# Reshaping a minibinder against a Streptomyces acyl carrier protein

The target, an acyl carrier protein from Streptomyces: MAASETATLLDEERLRIKELVCGILELNAADVTDDSLFQAELGADSLSLLEVQAVLEQEYNVSLEDLELSDMTNLAALYAAVAGARGPAE

The starting design, an 87-residue minibinder: SRVEKFKKRYEKIKNENLPDEEKKRKFIELMREAMDFEMKLLGQEELKPPYEKVLKVLEKKFTAEEIEEMVKIMIERVERRVEELNQ

Folding the sequences together gives this model.
Amino acid sequence: MAASETATLLDEERLRIKELVCGILELNAADVTDDSLFQAELGADSLSLLEVQAVLEQEYNVSLEDLELSDMTNLAALYAAVAGARGPAE
Amino acid sequence: SRVEKFKKRYEKIKNENLPDEEKKRKFIELMREAMDFEMKLLGQEELKPPYEKVLKVLEKKFTAEEIEEMVKIMIERVERRVEELNQ
């Protein structure tokens, strides 16, 4: 396996996360970038972010309980959180 | 309709003269029912998230007033999704 397996998500995994997030937040994926702010720019509320967290935990069989809602800023943050929770090599 | 039942229950809880903790508990139960229905509307029954964990976070971290507002927003979202499916 390539060394990148332990530190990052596959492109298809990132795409899937984006699809799930946009579905829950009622967003058009074409209007969302990895840096788009969920709350300030996209209007997400706390319940929607909690739902996103729960869906990602289920989809990727990880624990995100240490992820605060204030840390769920954008897609890039979620990608990093899921990748980190899966236990990259030390 | 299921949406109208959610709206009626929401208004009943909102207008009851209850202690905050009892009001919170009732809104949490309504949230559970609305989340179950929403997952069916989204076609995500196989992924059914651990909404029990979401509900526990709501009970722990939020006030009854905040949860009341979240339930209102959830019911509105469910209503929009039903309308989209009827088109």

The site centered on a helical stretch of the target, where nonpolar Leu47, Leu50, Ala54 and Val55 lay among acidic Glu51 and Glu57. Nearby loops added Glu26, Asp45 and Glu65. The binder faced this surface mainly with its third and fourth helices.

All structures and binding outcomes here were computed, and none was tested by experiment. Each step made one or two substitutions in the parent, the best design up to that point.

1. With alanine in place of Met70, in the binder's fourth helix, the modeled interface was far more stable. Methionine had rested against the target's Leu47, which alanine only grazed. Elsewhere, binder Pro50 gained contact with target Val55, and binder Tyr51 and Val54 with Glu51, while Arg77 lost a hydrogen bond to target Ser48. The smaller side chain may have let the binder settle differently. This variant became the parent.

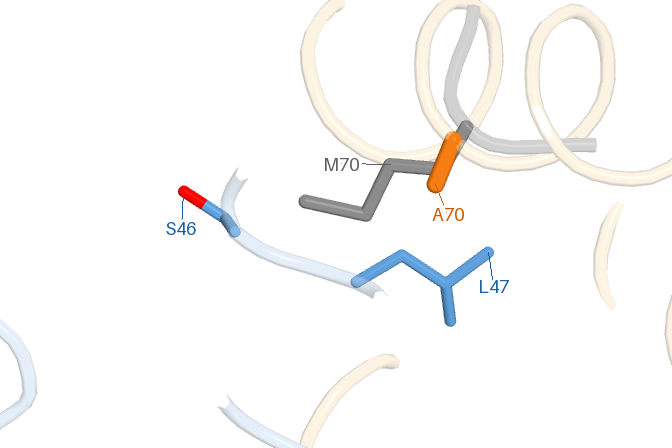
Alanine in place of Met70 near target Ser46 and Leu47, with the old side chain in gray, the new one in orange and target residues in blue. In every panel, a dashed line is a polar contact in that particular model; the text counts only contacts that most of the models share.

2. With phenylalanine in place of Tyr51 and arginine in place of Lys53, both in the third helix, the predicted complex seemed more loosely bound. Phenylalanine touched target Glu51 and Ala54, and arginine kept the salt bridge to Glu57 but not lysine's packing against it. Binder Phe62 also left target Leu50, and binder Glu38 approached the like-charged Glu51. Neither substitution could be blamed individually, and the parent stayed.

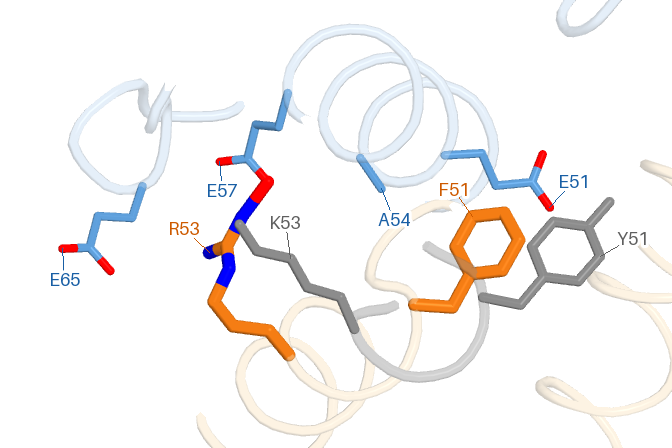
Phenylalanine in place of Tyr51 and arginine in place of Lys53, with target Glu51, Ala54, Glu57 and Glu65.

3. Relative to the parent, lysine in place of Met74 weakened the predicted association. This fourth-helix position still lay against target Leu47 and gained a salt bridge to Glu51. The cost of holding a charge beside a leucine probably outweighed the new pairing, and methionine was retained.

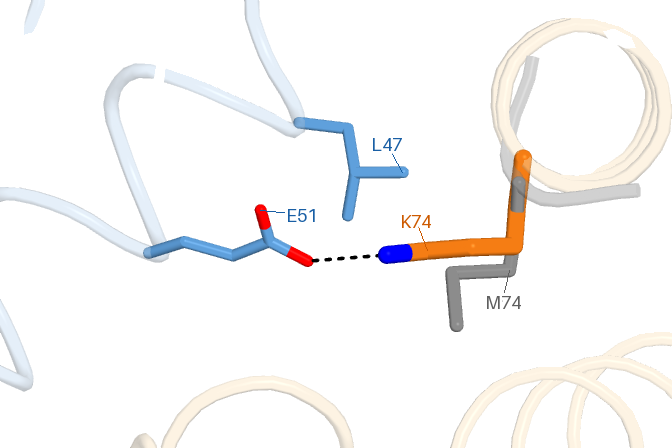
Lysine in place of Met74, with target Leu47 and Glu51.

4. The variant with histidine in place of Lys53 was predicted to be a far worse binder than the parent. Lysine had lain along target Glu57 and formed a salt bridge with it, whereas histidine hydrogen-bonded to it and leaned on Ala54. A short, rigid, mostly neutral ring may fit here less well than a flexible chain. Lysine stayed.

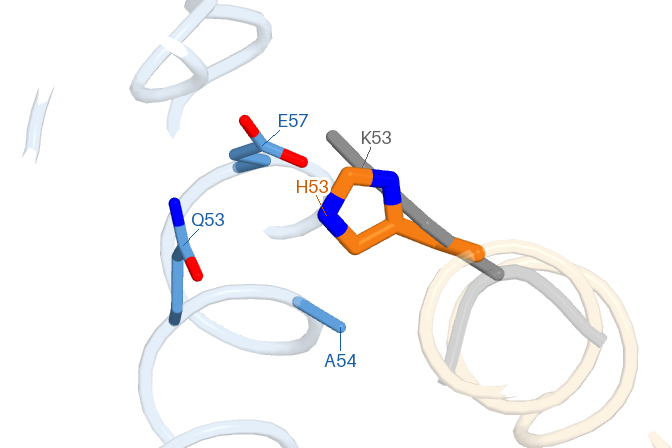
Histidine in place of Lys53, with target Gln53, Ala54 and Glu57.

5. The bottom line on serine in place of Ile73 was essentially no change in predicted binding. Isoleucine had packed against target Asp45 from the fourth helix, and serine hydrogen-bonded to that residue instead. One kind of contact apparently made up for the other, and the parent kept its isoleucine.

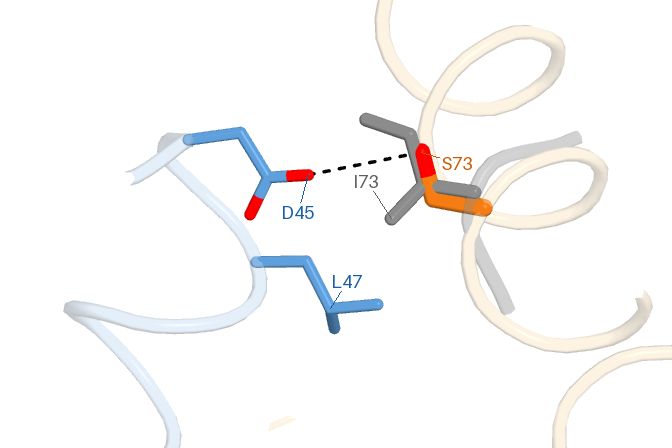
Serine in place of Ile73, with target Asp45 and Leu47.

6. After methionine in place of Phe62 and phenylalanine in place of Arg80, the modeled interface was probably less stable. In the binder's loop, Phe62 had covered target Leu50, but methionine only brushed Leu50 and Leu69. In the fourth helix, both Arg80 and Arg81 lost their salt bridges to target Glu26. New contacts from binder Arg77 to Asp45, Leu47 and Ser48 did not appear to compensate, and the pair was dropped.

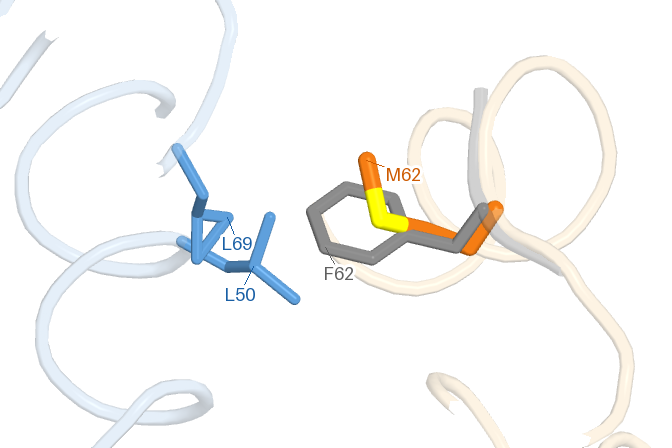
Methionine in place of Phe62 near target Leu50 and Leu69, with the old binder laid onto the new pose.

7. With glutamine in place of Arg77, the predicted complex seemed far more loosely bound. Arginine had reached from the fourth helix to form a salt bridge with target Glu51. The variant could not be placed reliably on the target, so its contacts were unknown, but losing a positive charge on this acidic surface was a plausible cause. The parent stood.

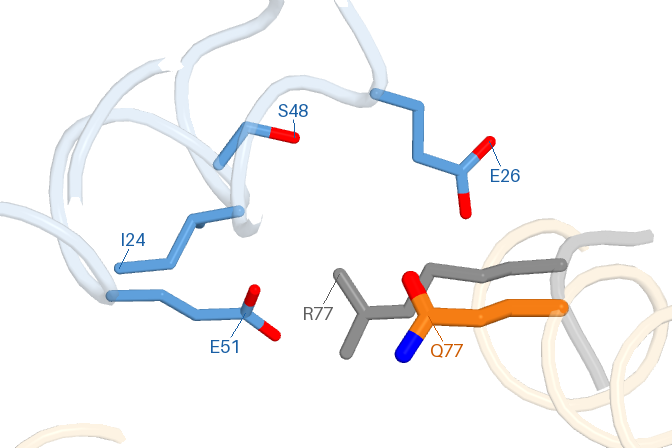
Glutamine in place of Arg77, with target Ile24, Glu26, Ser48 and Glu51.

8. Compared with the parent, histidine in place of Arg77 greatly weakened the predicted association. Again, no trustworthy binding arrangement emerged. Histidine is shorter than arginine and largely uncharged at neutral pH, so it was presumably a poor stand-in opposite target Glu51. It was discarded.

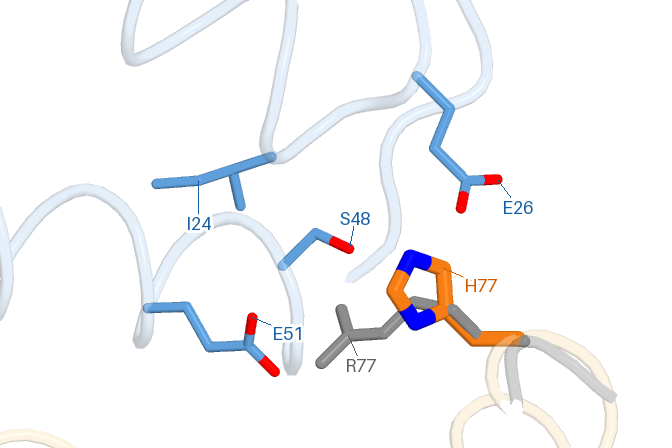
Histidine in place of Arg77 near target Ile24, Glu26, Ser48 and Glu51, with the variant laid onto the earlier design's pose.

9. The variant with lysine in place of Arg77 was a worse binder than the parent in the prediction. It preserved the salt bridge to target Glu51 and suffered less than the neutral replacements had. Charge therefore seemed to be only part of the requirement, with arginine's reach and broad hydrogen-bonding tip perhaps supplying the rest. Arginine remained.

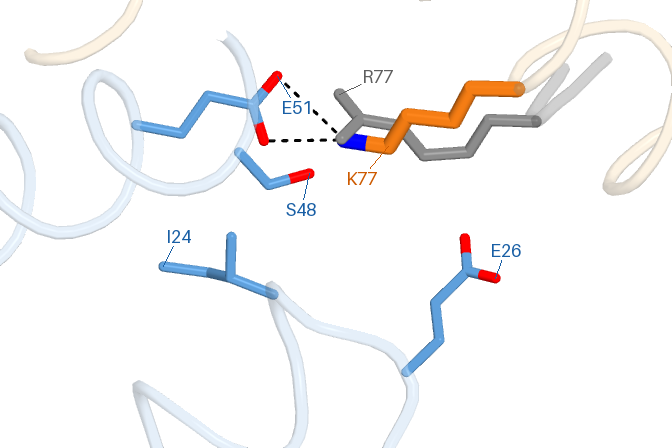
Lysine in place of Arg77, with target Ile24, Glu26, Ser48 and Glu51.

10. For isoleucine in place of Leu58, the upshot was poorer predicted binding. Both side chains met target Leu50 from the third helix, but binder Met31 came away from target Leu47, and binder Tyr51 from Glu51, while contacts formed elsewhere. Isoleucine branches closer to the backbone, which may have nudged the helix into a less favorable fit. Leucine was kept.

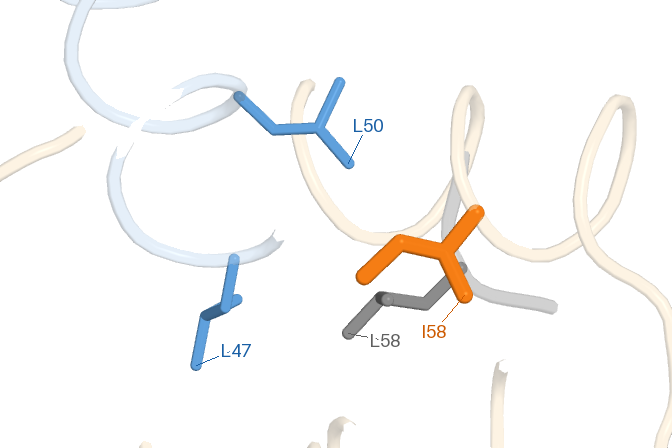
Isoleucine in place of Leu58, with target Leu47 and Leu50.

11. After glutamate in place of Arg9 and methionine in place of the binder's Leu47, the modeled interface was more stable. Position 9, in the first helix, had no lasting target contact before or after. In the third helix, leucine had scarcely reached target Val55, and the longer methionine packed against it. That contact offered a plausible explanation, but the substitutions were never tried separately. Both passed into the new parent.

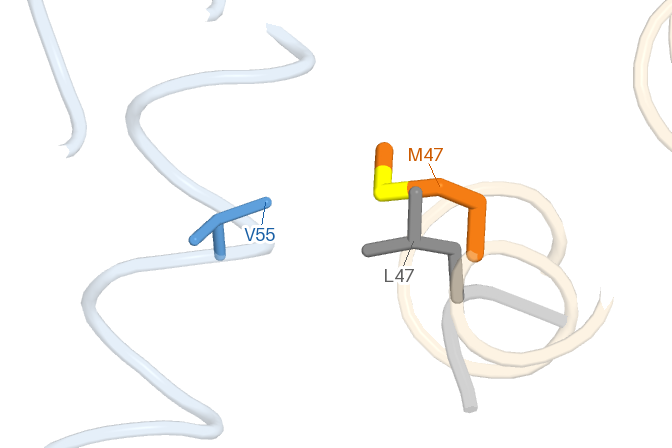
Methionine in place of the binder's Leu47, with target Val55.

12. With leucine in place of Phe62 and histidine in place of Arg81, the predicted complex seemed far more loosely bound. Phenylalanine had spanned target Leu50 and Leu69, while leucine reached only Leu50. At position 81, a salt bridge to target Glu26 became a hydrogen bond. Binder Pro50 also left Val55, and binder Lys61 lost its hydrogen bond to the backbone of Glu65. Either substitution could have contributed, and neither was kept.

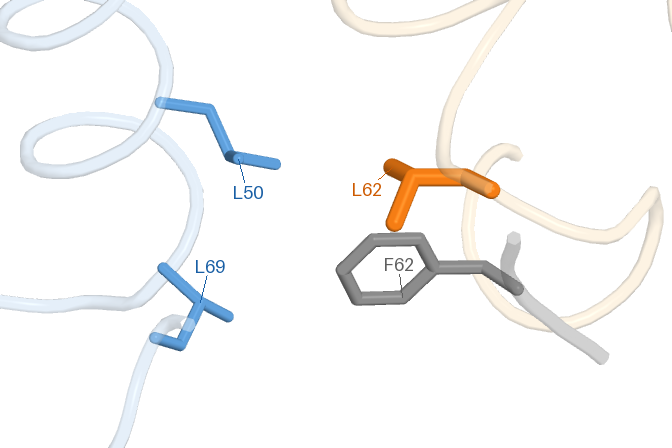
Leucine in place of Phe62, with target Leu50 and Leu69.

13. Relative to the parent, phenylalanine in place of Tyr51 together with glutamine in place of Lys53 left the predicted association about the same. The ring still rested on target Glu51, and glutamine maintained contact with Ala54 while giving up the salt bridge to Glu57. That bridge and the tyrosine hydroxyl thus seemed dispensable, at least in this combination. The parent was unchanged.

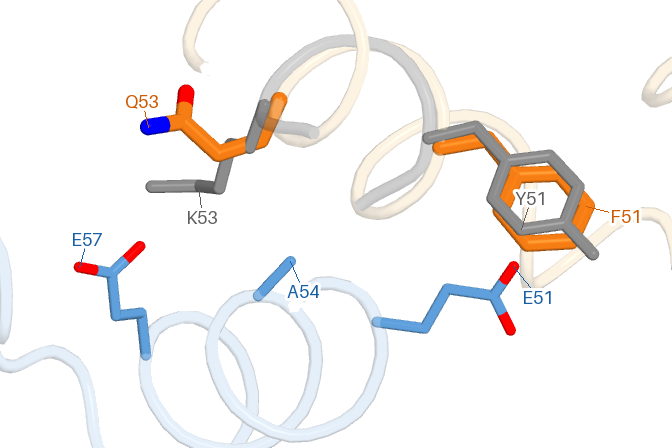
Phenylalanine in place of Tyr51 and glutamine in place of Lys53, with target Glu51, Ala54 and Glu57.

14. The variant with isoleucine in place of Lys53 and threonine in place of Arg81 was expected to be a worse binder than the parent. Isoleucine packed against target Ala54 and Glu57 but could form no salt bridge. Threonine made no steady contact, leaving target Glu26 without its pairing to position 81. Binder Arg80 also let go of Glu26, and binder Met31 of target Leu47. The damage could not be assigned to one substitution, and both were dropped.

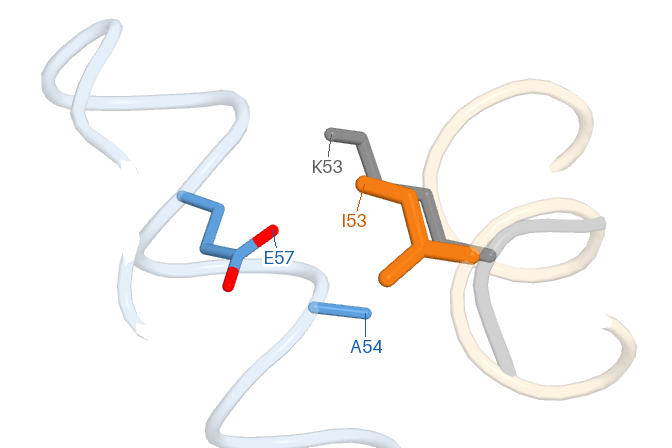
Isoleucine in place of Lys53, with target Ala54 and Glu57.

15. The net result of histidine in place of Tyr51 was poorer predicted binding. Tyrosine had lain against target Glu51, but histidine held no consistent contact, and binder Glu38 ended up near that same acidic residue. Since phenylalanine had preserved the packing, a larger, less polar ring seemed to suit this spot. Tyrosine stayed.

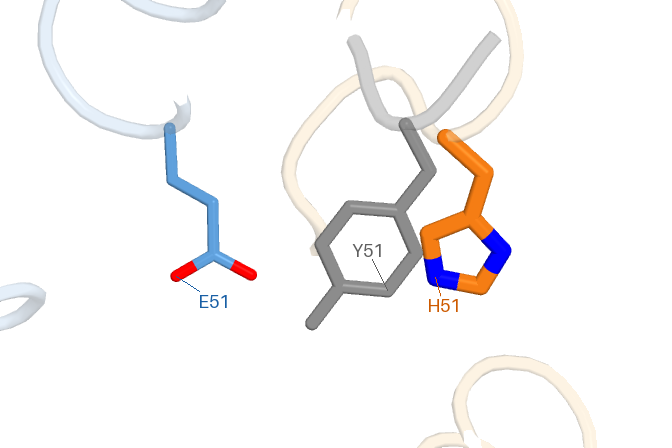
Histidine in place of Tyr51, with target Glu51.

16. With methionine in place of Ala70, the modeled interface was more stable. This restored the starting residue, but with a different partner: alanine had hardly touched target Leu47, and methionine now packed against Leu50, which binder Leu58 no longer contacted. The contacts did not fully explain why both removing and restoring methionine helped, though the intervening substitutions may have changed how it fitted. It was carried forward.

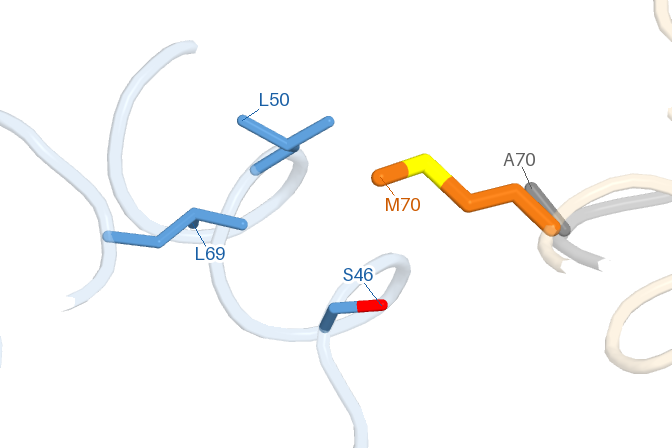
Methionine in place of Ala70, with target Ser46, Leu50 and Leu69.

The design from step 16 was the best overall: SRVEKFKKEYEKIKNENLPDEEKKRKFIELMREAMDFEMKLLGQEEMKPPYEKVLKVLEKKFTAEEIEEMVKIMIERVERRVEELNQ

It had a confidently modeled interface and was predicted to bind far better than the start, yet differed only by glutamate in place of Arg9 and methionine in place of Leu47.

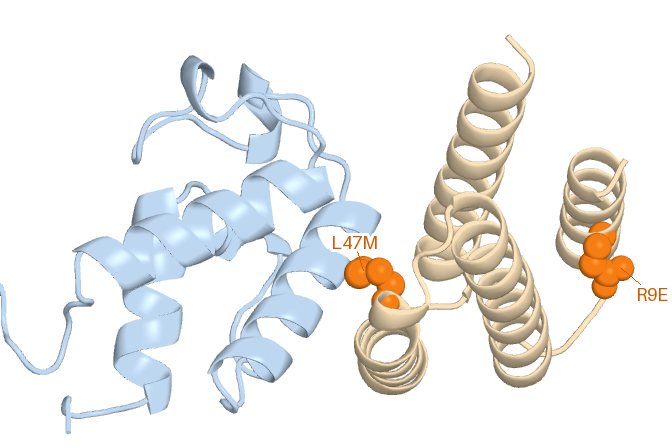
The final complex, with the target in pale blue, the binder in pale orange and side chains that differ from the start as orange spheres.

For this target, the predictions favored nonpolar side chains over its leucines and valine. Binder Met31, Ile73 and Met74 met target Leu47, binder Val54, Phe62 and Met70 met Leu50, and binder Met47 and Pro50 met Val55. Phe62 also reached Leu69, and both variants that replaced it appeared to lose ground, though each carried a second substitution. Position 51 favored a large aromatic ring against Glu51, position 73 tolerated serine, and the preferred size at position 70 depended on context.

Around that patch, the models favored long, positively charged side chains facing the target's acids. The clearest case was binder Arg77 opposite Glu51, where even lysine fell short. Arg80 and Arg81 paired with Glu26 and looked worth keeping, although neither was changed alone. Lys53 paired with Glu57, but glutamine was tolerated there alongside Phe51.

The predictions argued against neutral residues at position 77, histidine at 51 or 53, isoleucine at 58, and lysine at 74, where an added salt bridge did not make up for losing methionine beside the target's Leu47.